The target is ketosteroid isomerase from Caulobacter.

Target sequence: MSAAEPVRLATLAAAQRYVDAWVAGDFPAMMAAYSDDFVLHWFGQNPFARTYEGREAAIGALMEFTRRTGRRLLAVVDVMAGAERATVIVREQITVGEETREIERTLVYRVANDQLAECWVYDQDQRFIDRALSA

Starting minibinder sequence: SEEELREEKEEIIEEVVERFMDFAIKYFEKKDDLTDAEKEEFKEYLREKVEEVKEKFLELIDEDPDITKAELRRQVGQDLYGVFADYYYEKLYQ

Here is the predicted structure of the unmutated complex.
């Protein structure tokens, strides 16, 4: 095993713990996966498109997104990891008003000290997400 | 048996709710701007909302006896995620 493999496996394990909690509906375990200084990067042309510094600010943004969209996890497509970052691809159900769509979402996490330290959110259908968040 | 499976699903609902309640209460107890009275009001609010979730899923396991234990656990958890999101908005963003 190369010297890099243990680091990659630790990065993968941190992401997999979060994903396992998500699949199990274990909200407490999902929240516990974030570090205190967690940073969330949200993109697009909507009021949420900014960087949220700190676990509390990030949780607030995630909670409001959940409240607006009623998002529900449909599937985990893949979980991948390099030395520092893990990529999680999911399919979620998103509802805005009477319109419901299945959106693929790619979540890139920086892992530090076995916790999720940073996240970049990439949405397959950014125009739909922008509309959901601008309502 | 079908009765044993239903009982196991009922236990899953209770387990997920209990774990959520413990987390949510501890989360808001750490807020240094909440009084003891406000913390007690929070506990009462949560009990009411989680009871609604329990009733929903107790009906669901009778209406859809083919739901798997894993899917049931996930759906209950996702509903409780929504309860937390609504409360977070109502108490922390007003």
């Amino acid at each position: 095993m190369s010297a890099a493999e243990p680091v990659r496996l630790a990065t993968l394990a941190a992401a997999q713990r979060y994903v396992d909690a998500w699949v199990a509906g274990d909200f407490p375990a999902m929240m516990a996966a974030y570090s205190d200084d967690f940073v969330l990067h949200w993109f697009g042309q909507n009021p949420f498109a900014r960087t949220y510094e700190g676990r509390e600010a990030a949780i607030g943004a995630l909670m409001e997104f959940t409240r607006r969209t009623g998002r529900r996890l449909l599937a985990v497509v893949d979980v991948m990891a390099g030395a520092e970052r893990a990529t999680v691809i999911v399919r979620e159900q998103i509802t805005v008003g009477e319109e419901t769509r299945e959106i693929e979402r790619t979540l890139v996490y920086r892992v530090a000290n076995d916790q999720l330290a940073e996240c970049w959110v990439y949405d397959q259908d950014q125009r739909f997400i922008d509309r959901a968040l601008s309502a | 048996s079908e009765e044993e499976l239903r009982e196991e699903k009922e236990e899953i609902i209770e387990e997920v709710v209990e774990r959520f309640m413990d987390f949510a209460i501890k989360y808001f107890e750490k807020k240094d701007d909440l009084t003891d009275a406000e913390k007690e009001e929070f506990k009462e609010y949560l009990r009411e909302k989680v009871e609604e979730v329990k009733e929903k899923f107790l009906e669901l396991i009778d209406e859809d006896p083919d739901i798997t234990k894993a899917e049931l656990r996930r759906q209950v958890g996702q509903d409780l995620y929504g309860v937390f999101a609504d409360y977070y908005y109502e108490k922390l963003y007003q």

All structures and binding effects below are model predictions, and experiments might show something different.

What do the binder substitutions Q75P+Y88F, both in helix 3, do to the starting design?

Result: They are predicted to impair binding severely, so the starting design remains the baseline. Q75 only grazes target R72, whereas Y88 hydrogen-bonds to target E56 and lies against I59, G60 and M63. The candidate cannot be placed reliably. Phenylalanine lacks the hydroxyl and proline may distort the helix, so either could be responsible.

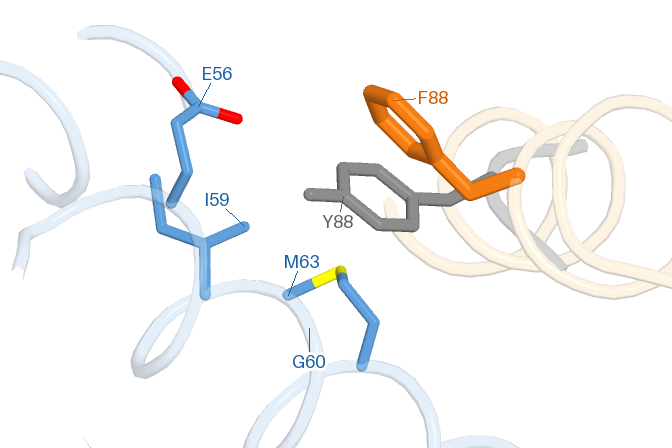
Y88F overlaid on the earlier pose near target E56, I59, G60 and M63, with the old side chain gray, the new one orange and target residues blue. These views use one predicted model apiece and draw its polar contacts as dashes; the text goes by what most predictions agree on, which may be fewer bonds.

How does F20Y+Y89E, in helices 1 and 3, compare?

Result: This candidate scores far below the baseline, with no dependable pose. Binder F20 rests on target F27, and Y89 on target E64 and R67. A hydroxyl may suit the first contact poorly, while glutamate replaces a broad ring with a negative charge near E64.

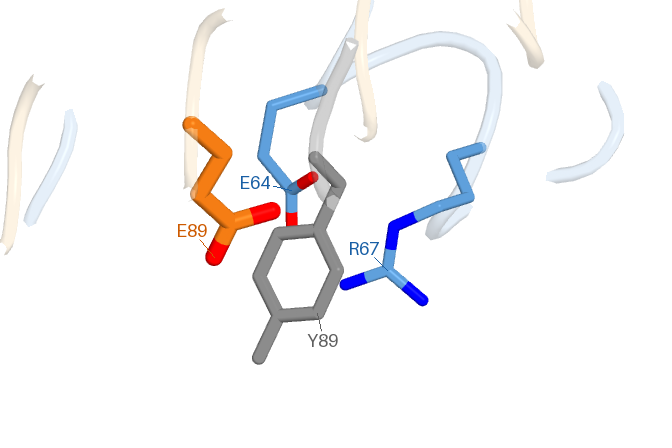
Y89E beside target E64 and R67.

What follows from Q78N in helix 3?

Result: It is expected to enhance affinity greatly and becomes the baseline. Like glutamine, asparagine touches target R72 and hydrogen-bonds to the L73 backbone, but it also nestles against L73. Binder R74 trades packing on target V23 for a backbone hydrogen bond and reaches L74. Binder V16 meets target G25, while R19 leaves P28. The shorter amide probably lets the helix sit more snugly against the target strand.

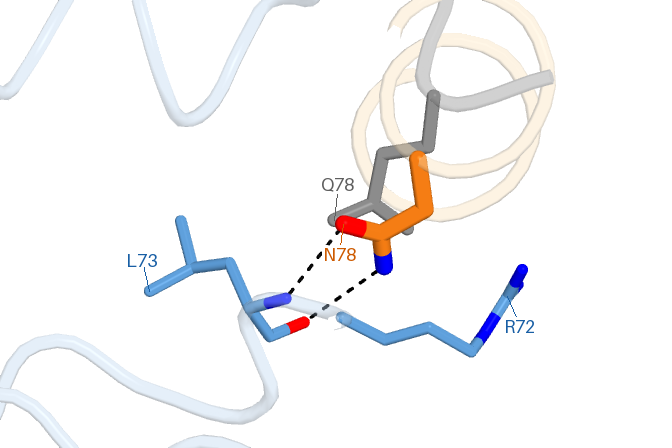
Q78N beside target R72 and L73.

What is the effect of F23P+A70I, in helices 1 and 3?

Result: The pair is predicted to be strongly deleterious, and the binder's placement becomes uncertain. Binder F23 covers the hydrophobic target residues F27, P28 and M31, while A70 just brushes target V23. Proline removes the ring and may kink helix 1, though isoleucine could contribute too.

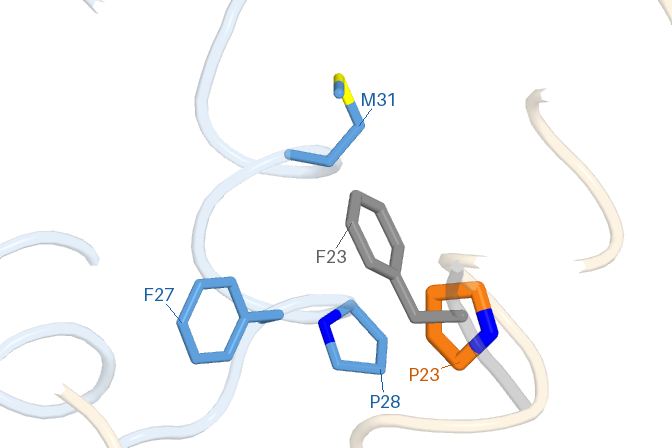
F23P overlaid on the earlier pose near target F27, P28 and M31.

How does R19Y+R73E, in the same helices, fare?

Result: The candidate is much less likely to bind, by the model. In the baseline, binder R19 forms a salt bridge with target D26, and R73 leans on A24. The binder now moves elsewhere, with Y19 hydrogen-bonding to target M80, R85 and T87, and E73 touching A83. Losing the arginines may loosen its hold on the original site.

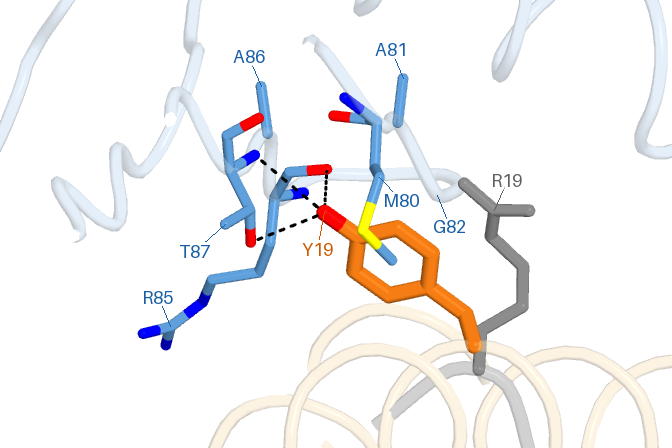
R19Y near target M80, A81, G82, R85 and T87, with the old binder overlaid on the new pose.

What does Y89H in helix 3 do alone?

Result: It is expected to reduce affinity sharply. Tyrosine lies against target E64 and R67, and with histidine no convincing pose emerges. A smaller, more polar ring apparently cannot supply the same surface.

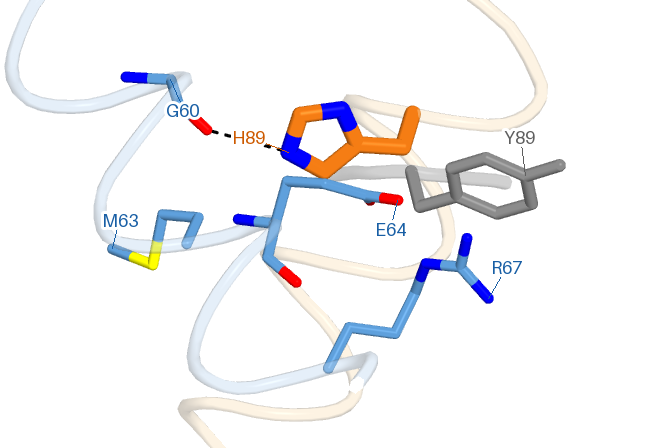
Y89H beside target G60, M63, E64 and R67.

What happens with R19E+N78D, in helices 1 and 3?

Result: Binding is predicted to be greatly impaired. The baseline's R19 salt bridge to target D26 and N78 hydrogen bond to the L73 backbone give way to another pose, with E19 at target G82 and A83 and D78 paired with R85. Glutamate could repel D26, and aspartate lacks the amide's hydrogen-bond donor.

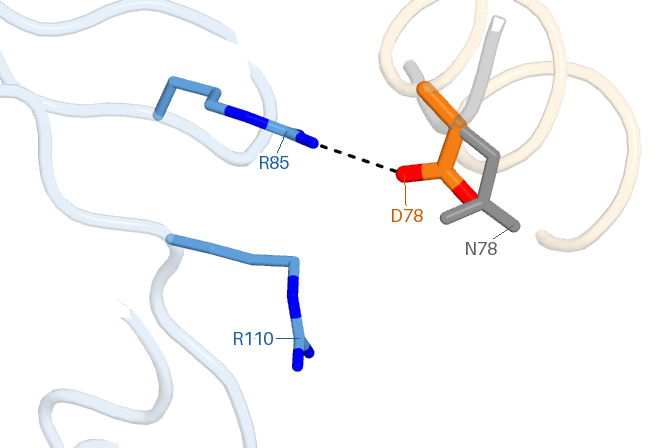
N78D near target R85 and R110, with the old binder overlaid on the new pose.

Where does A70K+A85V, both in helix 3, stand?

Result: It scores far below the baseline and has no reliable placement. Binder A70 is peripheral, near target V23, but A85 fits against target M63 and T66. Branched valine may crowd that spot, although lysine's share is unknown.

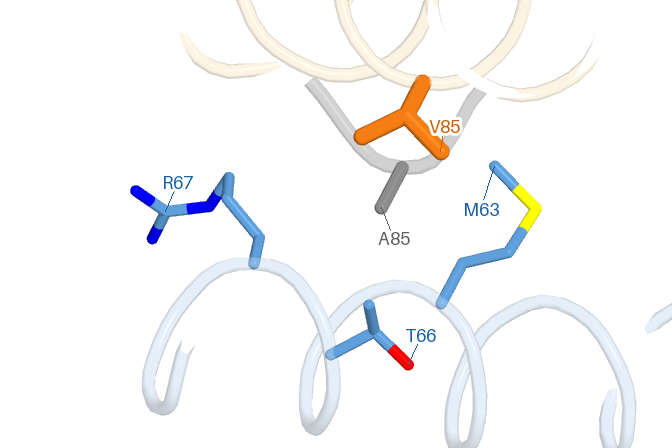
A85V beside target M63, T66 and R67.

How does the binder respond to F20L+F23L in helix 1?

Result: The substitutions are predicted to be highly deleterious, leaving the pose unresolved. Both phenylalanines meet target F27, and F23 also covers P28 and M31. Leucine stays hydrophobic but may fill this space less well than a flat ring.

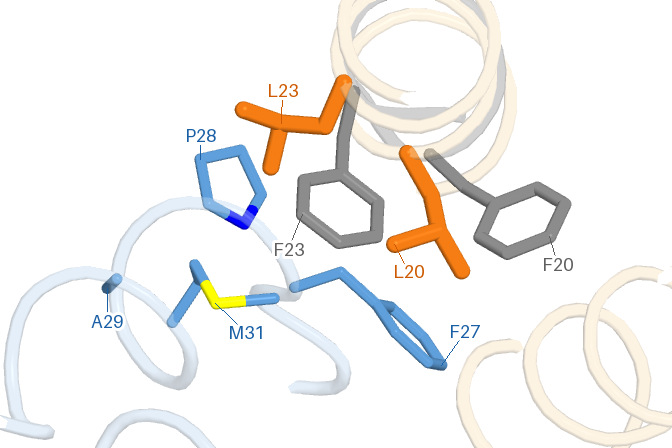
F20L+F23L overlaid on the earlier pose near target F27, P28, A29 and M31.

And F23L by itself?

Result: This too is expected to reduce affinity greatly, again without a trustworthy pose. Changing F23 alone is enough, suggesting that target F27, P28 and M31 need the ring's size and shape.

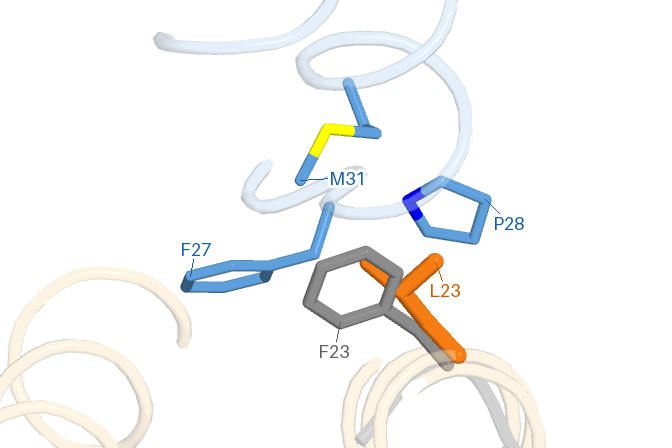
F23L overlaid on the earlier pose near target F27, P28 and M31.

What comes of R73P+N78Q in helix 3?

Result: By the model, the candidate is far less likely to bind. P73 only skims target A24, where arginine rested. Q78 keeps the hydrogen bond to the target L73 backbone but no longer packs against that residue. Binder R74 loses hydrogen bonds to target V23 and L73, and V16 leaves G25, despite some added packing elsewhere. This largely undoes Q78N's gains, and proline may add strain.

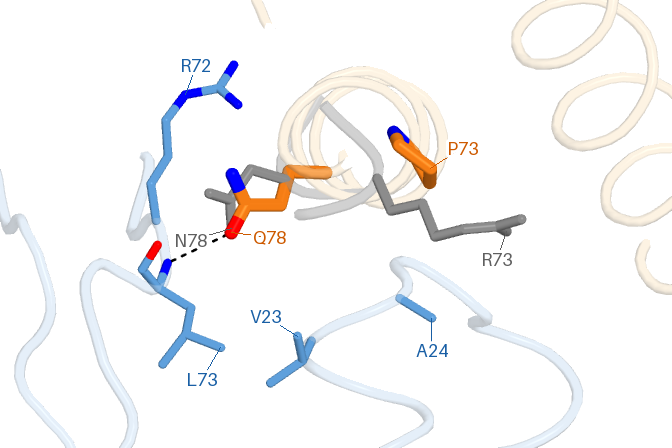
R73P+N78Q beside target V23, A24, R72 and L73.

What does F23M+N78E do across helices 1 and 3?

Result: It is predicted to impair binding heavily, and the model cannot settle on a pose. Flexible methionine replaces the ring over target F27, P28 and M31, while glutamate is longer than asparagine and cannot normally donate a hydrogen bond to the L73 backbone. Either may matter.

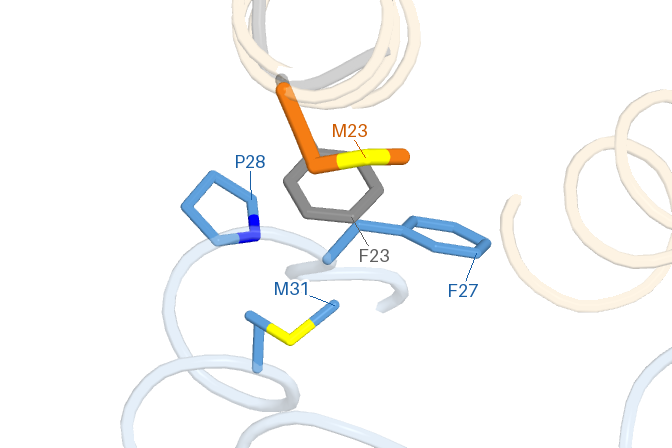
F23M overlaid on the earlier pose near target F27, P28 and M31.

How does R74M+Y87L in helix 3 compare?

Result: The pair is predicted to be beneficial and joins Q78N in the baseline. M74 gives up arginine's hydrogen bonds to the backbone of target L73 and L74, but still lies against both and keeps the backbone bond to V23. Methionine plausibly suits these leucines. Position 87 has no lasting target contact before or after, yet neither substitution can be credited alone. Binder Q75 gains a hydrogen bond to target R72 and A85 reaches R67, while K31 loses its salt bridge to target E56 and Y89 leaves E64.

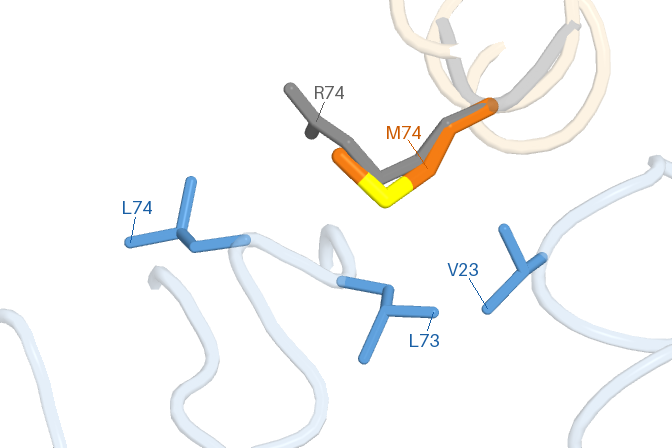
R74M beside target V23, L73 and L74.

What is the effect of Y89R in helix 3?

Result: It scores far below the baseline, with no credible pose. Tyrosine now rests on target R67, which arginine might repel. Since histidine also fares poorly, as does glutamate in a pair, the broader explanation is probably the loss of a large, neutral ring.

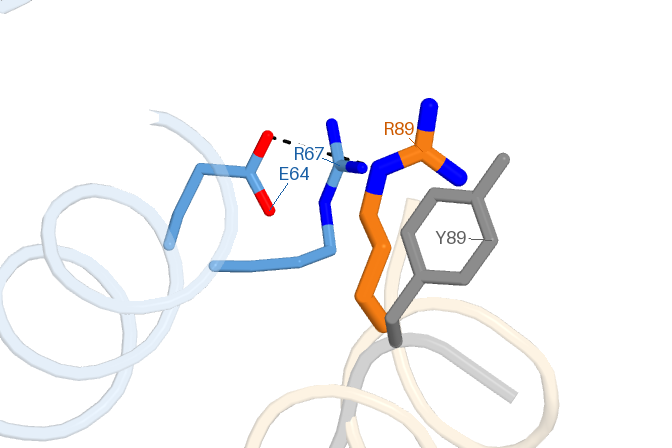
Y89R beside target E64 and R67.

What about R19E+D79Y, in helices 1 and 3?

Result: A large reduction in affinity is expected. Binder R19 and D79 form salt bridges with target D26 and R72, respectively, and both are lost. The pose shifts, putting E19 against target G82 and leaving Y79 without a steady partner. Binder V16 and Y27 also lose packing. The charge pairs may help align the binder.

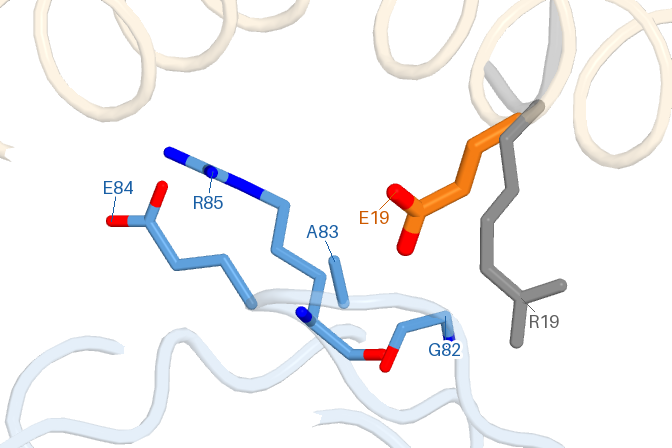
R19E near target G82, A83, E84 and R85, with the old binder overlaid on the new pose.

What does A70Q in helix 3 do?

Result: It is predicted to be roughly neutral, and the baseline stays unchanged. Glutamine, like alanine, only grazes target V23, so this edge position seems to have room for it.

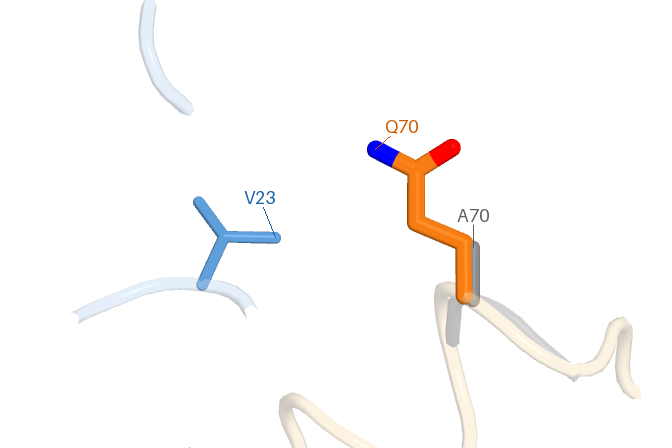
A70Q beside target V23.

The best design carries R74M+Q78N+Y87L. It scores far above the start, with a confidently predicted interface.

Final sequence: SEEELREEKEEIIEEVVERFMDFAIKYFEKKDDLTDAEKEEFKEYLREKVEEVKEKFLELIDEDPDITKAELRMQVGNDLYGVFADLYYEKLYQ

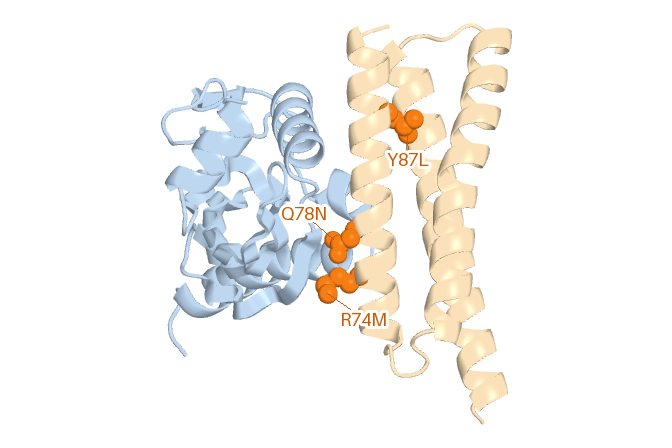
The final complex, with the target pale blue, the binder pale orange and the side chains that differ from the start as orange spheres.

For this target, the predictions favor large rings over its hydrophobic helical surface: binder F20, F23 and Y81 around target F27, and F84 and Y88 against M63, with small A85 alongside and Y89 on R67. At target R72, L73 and L74, they favor a short, neutral amide at binder position 78 and, in combination with L87, methionine at 74. Binder R19 and D79 supply charges complementary to target D26 and R72.

The clearest things to avoid are leucine at binder position 23 and histidine or arginine at 89. Helical prolines, acids at 19 or 78 and valine at 85 also look unfavorable, though they appear only in paired substitutions.